Mutating a minibinder against the carboxylesterase BioH

The starting design is a 67-residue minibinder that lays a helix across a largely hydrophobic face of its target and pairs a strand with the edge of the target's sheet. The target is a portion of BioH, a carboxylesterase of biotin synthesis from Gammaproteobacteria. All structures and binding outcomes here are computed, and none has been measured.

Target sequence: MNNIWWQTKGQGNVHLVLLHGWGLNAEVWRCIDEELSSHFTLHLVDLPGFGRSRGFGALSLADMAEAVLQQAPDKAIWLGWSLGGLVASQIALTHPERVQALVTVASSPLF

Starting design: QTLKEILEELERRIKRASKESGGKERRFIVLIEPVSDNRFRPLGIVEVTGLSAEEYRERLIELDKAQ

Modelled complex:
């Protein structure tokens, strides 16, 4: 009952996982998903408790990271925004072998 | 730069670094900031190959503070 919503697009040799921010879902990436999947194998994810990933109680950051890892490819570039950046960083710290590169979006007031 | 351009450039850097070290896997952290719709600016990149979890965390904190 704890599977998260996960969509894979494309056939590129390099896998790319995109993690959205608090209160959102994978639809935030919709405008660029075809562009990215033309080069990468793209993974779109609704974090546990958000969007289409229902049935979760309160989760720690570590619990979110483990739920994501259960469905993630063996190795990928991980990109995260806000909460998604924290989840990706947690994954990189605990399972560095799964993360070829971590891309985080700065929390800038100029957003 | 678009996100695709940044990610393709990162991929190329990773491949080049690996070839220079005889196929050894090289790992990186990249910090980017949004500039406008669908455009981002790379703020920094650091290599974290072979670092302990504590060293990795310190690099991430330092990269973030350098902004």
């Amino acid at each position: 009952m704890n599977n998260i919503w996960w969509q894979t697009k494309g056939q590129g040799n390099v896998h790319l996982v995109l993690l959205h921010g608090w209160g959102l879902n994978a639809e935030v990436w919709r405008c660029i998903d075809e562009e990215l999947s033309s080069h990468f194998t793209l993974h779109l994810v609704d974090l546990p408790g958000f969007g289409r990933s229902r049935g979760f109680g309160a989760l720690s950051l570590a619990d979110m990271a483990e739920a994501v890892l259960q469905q993630a490819p063996d190795k990928a570039i991980w990109l995260g925004w806000s909460l998604g950046g924290l989840v990706a960083s947690q994954i990189a710290l605990t399972h560095p072998e799964r993360v070829q590169a971590l891309v985080t979006v700065a929390s800038s007031p100029l957003f | 730069q678009t996100l695709k351009e940044i990610l393709e450039e990162l991929e190329r850097r990773i491949k080049r670094a690996s070839k220079e070290s005889g196929g050894k896997e090289r790992r990186f952290i990249v910090l980017i900031e949004p500039v406008s719709d669908n455009r981002f600016r790379p703020l920094g990149i650091v290599e974290v190959t072979g670092l302990s979890a504590e060293e990795y965390r310190e690099r991430l904190i330092e990269l973030d503070k350098a902004q």

On the binder's first helix, Leu3, Leu7 and Leu10 cover target Leu79, Leu16, Phe40, Ile77 and Ala101, while Glu11 hydrogen-bonds to target His39. In the following loop, Glu25 forms a salt bridge with target Lys75. The first strand then uses the backbones of Phe28, Val30 and Ile32 to pair with the target from Gln100 to Ala106. Binder Pro34 and Phe40 rest against target Trp81, and Tyr56, on the second helix, meets target Ala92, Leu93 and Leu102. Every mutation below is in the binder.

Step 1. The L3K/L60M variant is predicted to lose much of the starting design's affinity. Leu3 lies against target Leu79, while Leu60 on the second helix only grazes target Ser89. The variant cannot be placed reliably, so its contacts are unknown. Putting a charged lysine on a hydrophobic patch is a plausible cause, though the two mutations are not tested separately.

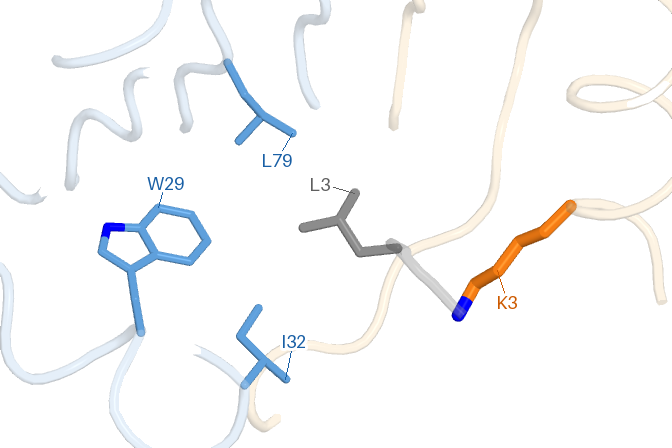
L3K is laid onto the earlier design's pose near target Trp29, Ile32 and Leu79, with the old side chain gray, the new one orange and target residues blue. Each close-up shows one of several predicted models, with close polar atoms joined by dashes; a bond that most other predictions lack is treated as absent in the text.

Step 2. When V30H/Y56F is introduced into the starting design, predicted binding holds about steady. His30 gives up valine's packing against target Val103 but keeps the backbone hydrogen bonds to Leu102 and Thr104. Phe56 reaches the same target residues as tyrosine, suggesting that the hydroxyl adds little. Neither mutation is carried forward.

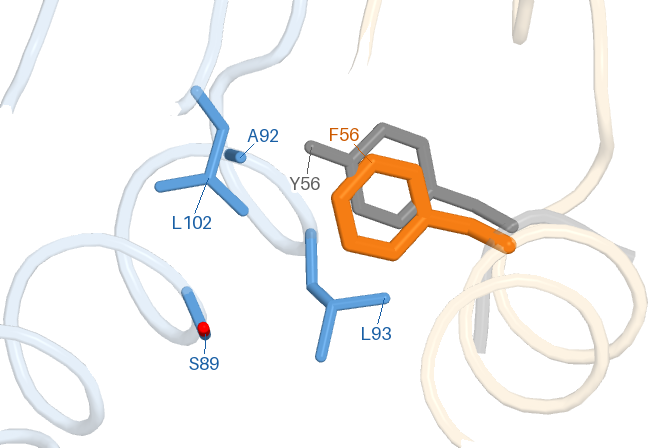
Y56F is shown beside target Ser89, Ala92, Leu93 and Leu102.

Step 3. With V30S/P34S on the binder, computed affinity roughly matches that of the starting design, which stays in place. Ser30 retains both the strand pairing and the contact with target Val103. Ser34 still meets target Trp81 but loses Val105, and binder Ala53 picks up target Leu93. Both strand positions appear to tolerate a small polar residue.

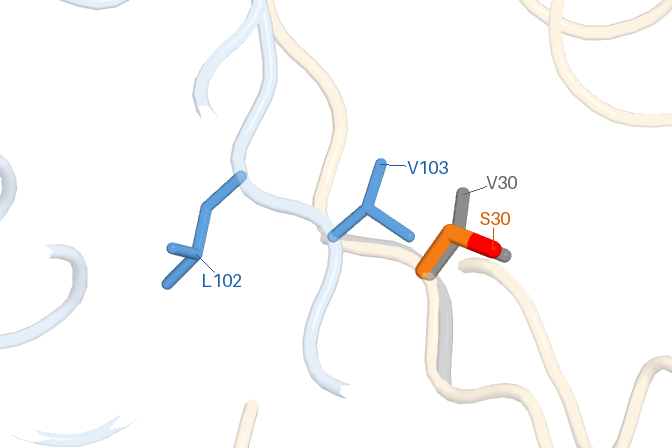
V30S is shown with target Leu102 and Val103.

Step 4. Predicted binding under R26N/L31V is severely impaired. Loop residue 26 only brushes target Gln100 in either form. On the strand, Leu31 spans target Thr104 and Ala106, whereas the shorter valine reaches only Ala106, and binder Ile29 also loses target Leu102. Thinner packing along the strand may outweigh the contacts gained elsewhere, such as binder Phe28 on target Ala101.

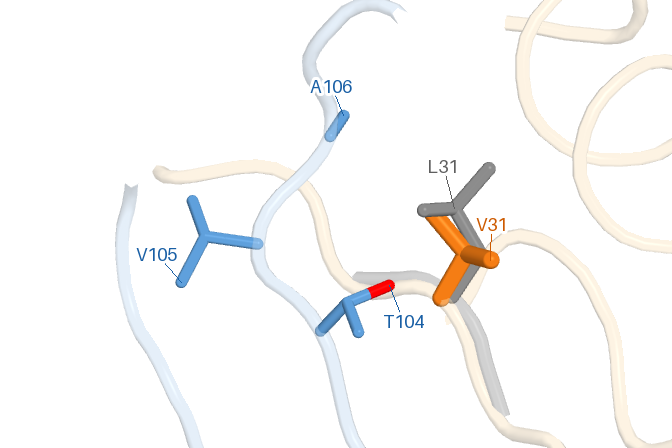
L31V is shown alongside target Thr104, Val105 and Ala106.

Step 5. For this binder, R27H/F40K is expected to hinder binding greatly. His27 hydrogen-bonds to the backbone of target Pro96 and Val99, which arginine only skims. On the second strand, however, Lys40 finds no lasting partner, whereas phenylalanine packs against target Trp81. Losing that aromatic contact is the likelier cause, although contacts along the first helix also shift.

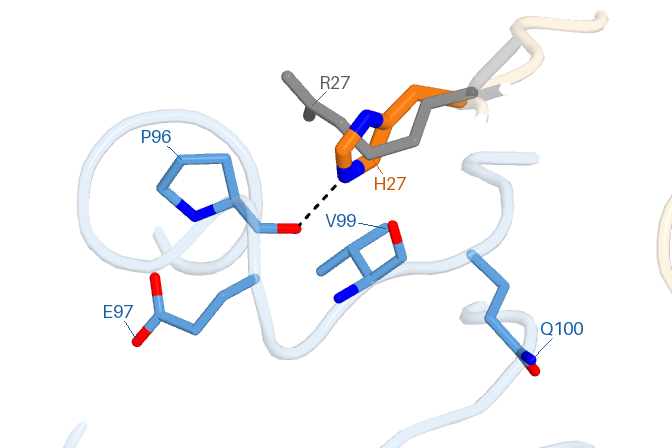
R27H is shown near target Pro96, Glu97, Val99 and Gln100.

Step 6. Next comes I14Y/I32L, for which modelled binding worsens sharply. Tyr14 on the first helix stays against target Gln100 and adds a hydrogen bond to it. Leu32 keeps the strand pairing and the packing with target Val103 and Val105. Binder Glu8 loses target Phe40, and target Ala106 trades binder Leu31 for Pro34. These modest changes do not explain so large a drop.

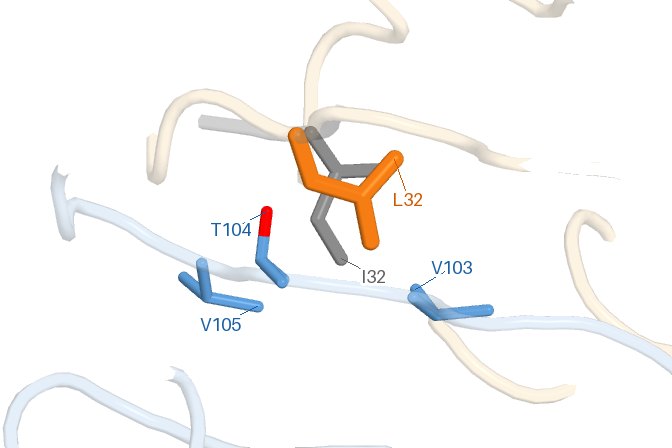
I32L is shown with target Val103, Thr104 and Val105.

Step 7. The K4L/P34Q variant is predicted to gain affinity for the target. Leu4 gives up lysine's hydrogen bond to target Ser38, but keeps the packing with Glu35 and Leu36 and adds His39. Gln34 makes only glancing contacts in place of proline's packing with target Trp81 and Val105. Leucine plausibly extends the helix's hydrophobic face, though its effect is not isolated. Both mutations are carried forward in the best design so far.

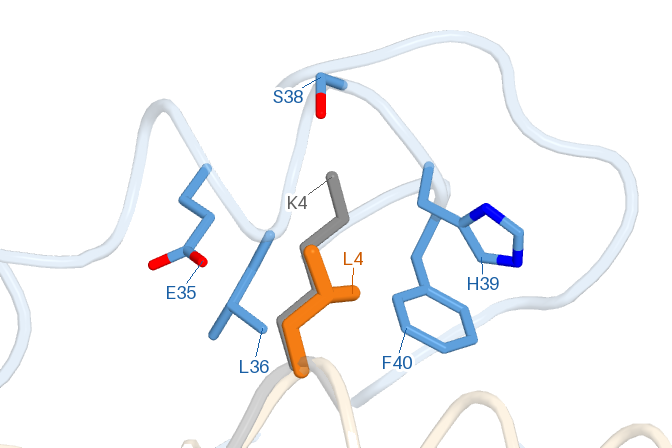
K4L is shown among target Glu35, Leu36, Ser38, His39 and Phe40.

Step 8. When R27N/D64Q is introduced into the best design so far, computed binding improves. Arg27 lies loosely beside the target's Pro96 to Gln100 stretch, while the compact amide of Asn27 hydrogen-bonds to the Gln100 backbone. That may secure the loop just before the paired strand. Residue 64, on the second helix, makes no lasting contact either way, but removing its charge could act indirectly. Both mutations are kept, alongside K4L/P34Q.

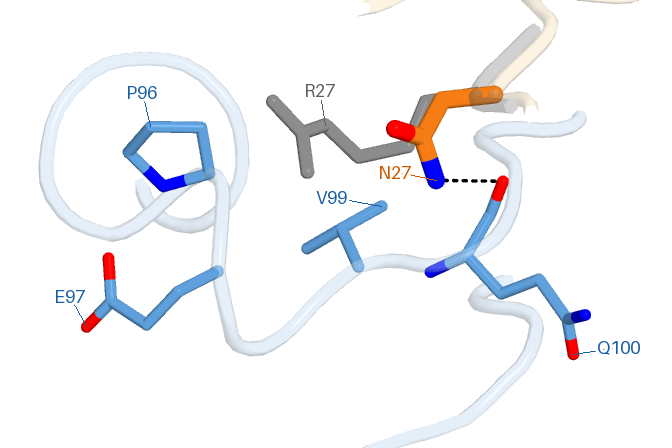
R27N is shown beside target Pro96, Glu97, Val99 and Gln100.

Step 9. With I29Q/L31I on the binder, predicted affinity falls far below that of the best design so far. Gln29 still lies against target Leu102, although it is more polar than isoleucine. Ile31 hardly reaches target Thr104 and Ala106, both of which leucine covers. As in step 4, a beta-branched residue at 31 seems to fit poorly, but each case includes a second mutation.

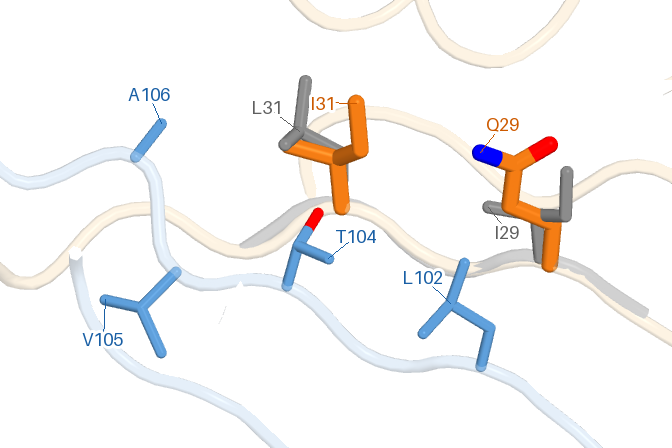
I29Q/L31I is shown along target Leu102, Thr104, Val105 and Ala106.

Step 10. Binding under R26V/N27L is predicted to be strongly impaired. Val26, like arginine, only grazes target Gln100. Leu27 packs against target Val99 and Ala101, but its side chain cannot make asparagine's hydrogen bond. Both helices also change contacts, with binder Leu10, Tyr56 and Arg57 losing target Ile77, Ala92 and Leu93, respectively. Despite some new contacts, the more hydrophobic loop may seat the whole binder less well.

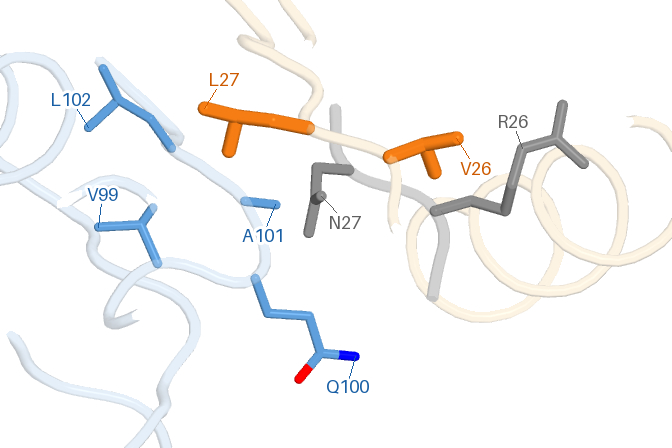
R26V/N27L is shown with target Val99, Gln100, Ala101 and Leu102.

Step 11. For this binder, E25R/T49S greatly hinders modelled binding. Arg25 lies against target Pro96 and Glu97, and glutamate's salt bridge with Lys75 is gone. Binder Asn27 switches its hydrogen bond from target Gln100 to Pro96, and Ile29 loses target Leu102. Loop residue 49 has no persistent contact in either form, so the charge reversal near a target lysine is the more likely cause.

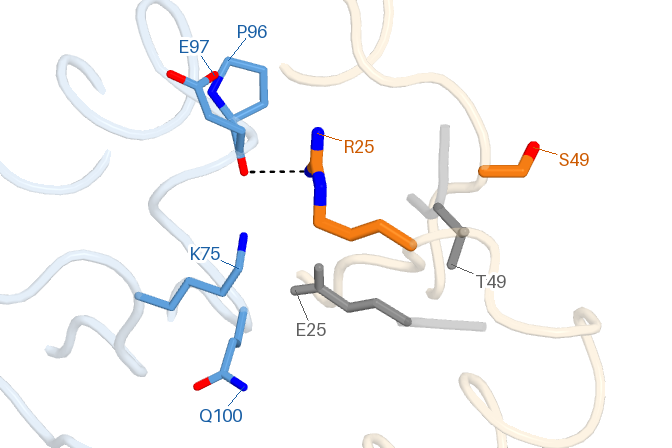
E25R/T49S is shown with target Lys75, Pro96, Glu97 and Gln100.

Step 12. Next comes E8R/R57M, for which predicted binding holds about level. Arg8 rests against target His39 as glutamate does, and Met57 takes over arginine's contact with target Leu93. These helix positions probably pack through the carbon part of their side chains, with charge mattering little. The pair is not kept.

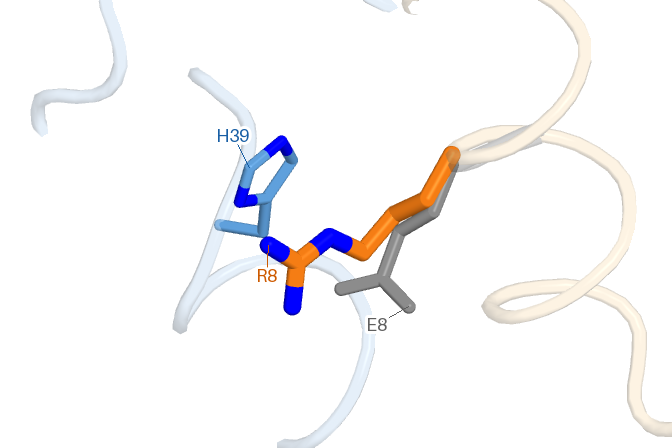
E8R is shown next to target His39.

Step 13. The L7M/E8Q variant is expected to keep roughly the affinity of the best design so far. Flexible Met7 retains target Leu16 and Phe40 and also reaches Ile77 and Val103. Gln8 exchanges packing against target His39 for a hydrogen bond to it. The added contacts bring no clear predicted benefit, and the design from step 8 stays.

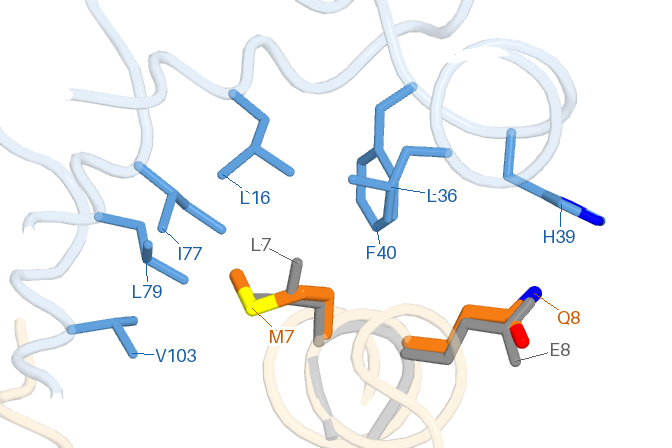
L7M/E8Q is shown among target Leu16, His39, Phe40, Ile77 and Val103.

Step 14. When E11L/I32H is introduced, computed binding declines steeply. No dependable bound structure emerges, so only the old contacts offer clues. Leucine cannot reproduce the hydrogen bond from Glu11 to target His39, and histidine puts a polar ring where binder Ile32 meets target Val103 and Val105. Either mismatch could be responsible.

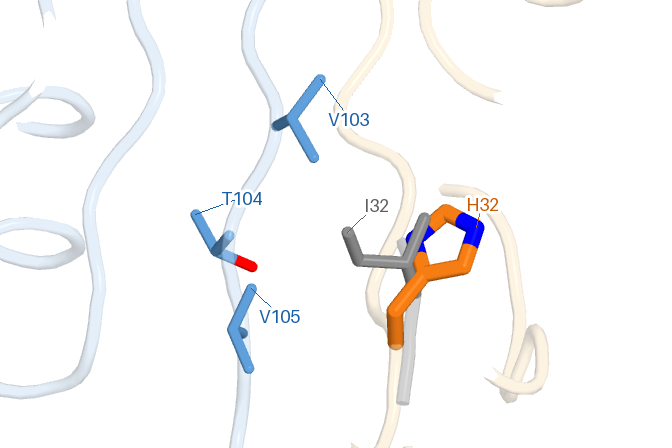
I32H is shown with target Val103, Thr104 and Val105.

Step 15. With N27Y/V30R on the binder, predicted affinity about matches that of the best design so far. Even arginine at 30 preserves the strand pairing and the contact with target Val103. Tyr27 loses the bond to the target Gln100 backbone, but packs along Glu97, Val99 and Gln100 and hydrogen-bonds to Lys75, which loses its salt bridge with binder Glu25. Gains and losses may cancel, and neither mutation is kept.

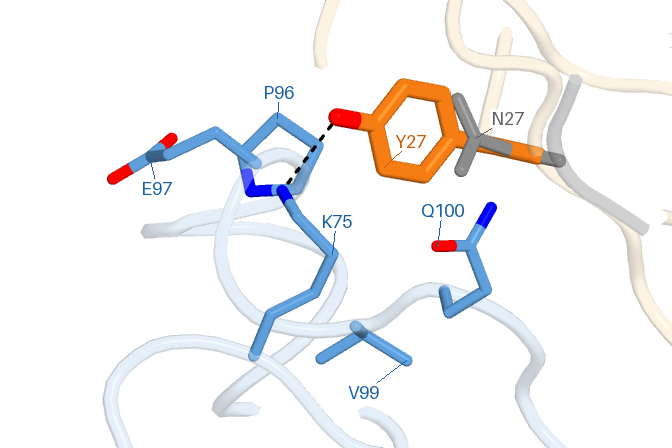
N27Y is shown near target Lys75, Glu97, Val99 and Gln100.

Step 16. Modelled binding under I14L/R57L is essentially preserved. Leu14 meets target Gln100 as isoleucine does, and Leu57 replaces arginine against target Leu93. Together with step 12, this suggests that position 57 needs no positive charge. The best design so far is unchanged.

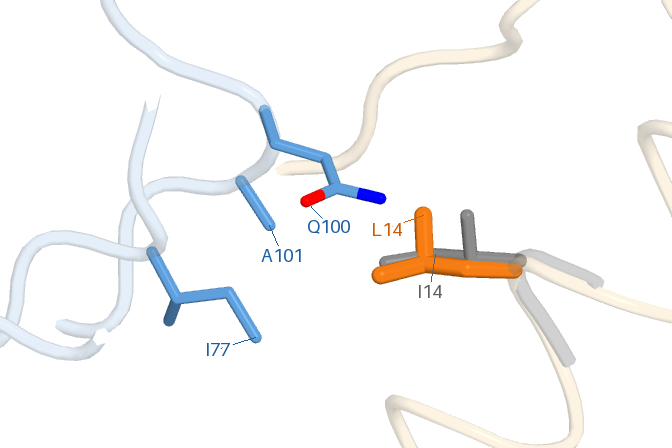
I14L is shown beside target Ile77, Gln100 and Ala101.

Step 17. For this binder, N27K/Y56V is predicted to hinder binding. Lys27 hydrogen-bonds to the backbone of target Pro96 instead of Gln100 and brings a positive charge close to target Lys75. Val56 keeps target Leu93 but lacks the ring's reach to Ala92. Repulsion and reduced packing may both contribute.

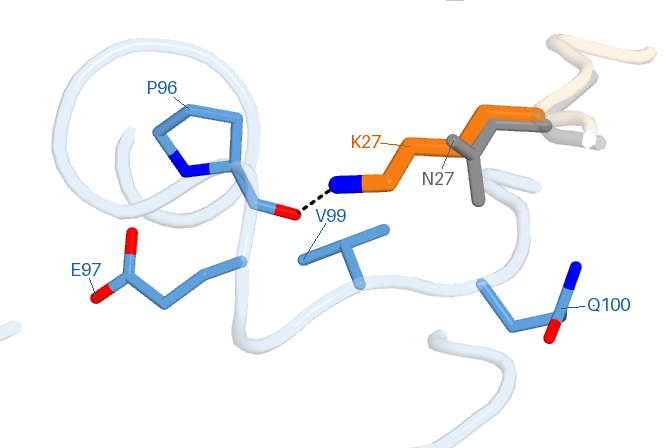
N27K is shown with target Pro96, Glu97, Val99 and Gln100.

Step 18. Next comes L10M/F40E, for which predicted binding worsens greatly. The variant has no trustworthy placement on the target. Before mutation, Leu10 covers target Ile77 and Ala101, and binder Phe40 lies against target Trp81. Methionine is a fairly conservative replacement, so suspicion falls on exchanging the aromatic ring for a charge, as in step 5.

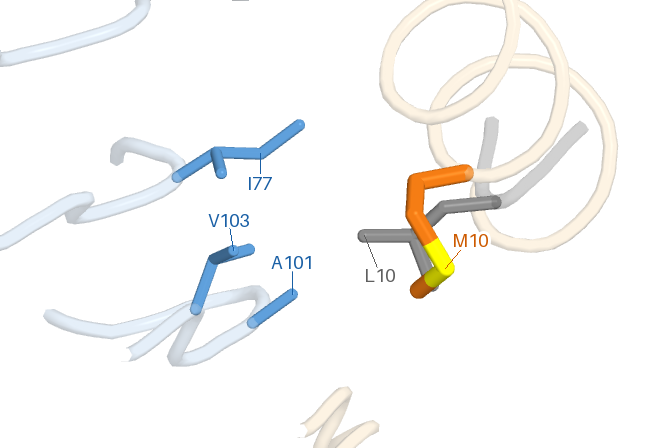
L10M is shown near target Ile77, Ala101 and Val103.

The best design overall is the one from step 8, carrying K4L/R27N/P34Q/D64Q. It is predicted to bind far better than the start, and its interface is modelled with confidence. In this final model, binder Gln34 does pack against target Trp81, and Leu4 also reaches target Phe40.

Final design: QTLLEILEELERRIKRASKESGGKERNFIVLIEQVSDNRFRPLGIVEVTGLSAEEYRERLIELQKAQ

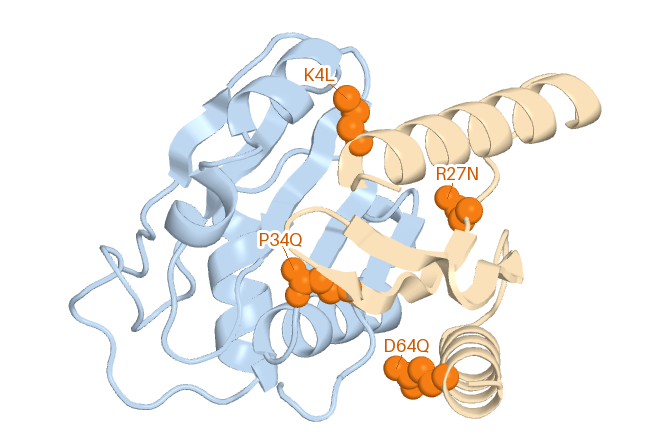
The final complex is shown with the target pale blue, the binder pale orange and the side chains that differ from the start as orange spheres.

The predictions favor a binder that extends the target's sheet and covers the neighboring hydrophobic face with a helix. On that helix, they favor leucine-like side chains at 3, 4, 7 and 10, with a hydrogen-bonding partner for target His39 at 11. On the strand, they favor keeping Leu31 and Ile32, since variants with even conservative replacements fare badly. Position 30 seems to work mainly through its backbone and accepts varied side chains, and positions 8, 34 and 57 also allow some freedom.

Around this core, the models favor aromatic residues at binder positions 40 and 56, facing target Trp81 and the helix bearing Ala92 and Leu93. In the loop, they favor an acidic residue at 25 near target Lys75 and a neutral hydrogen-bonding residue, such as asparagine or tyrosine, at 27. They argue against charges at 3 or 40, beta-branched residues at 31 and positive charge close to target Lys75. Because every step changes two residues, each of these single-position preferences remains an inference.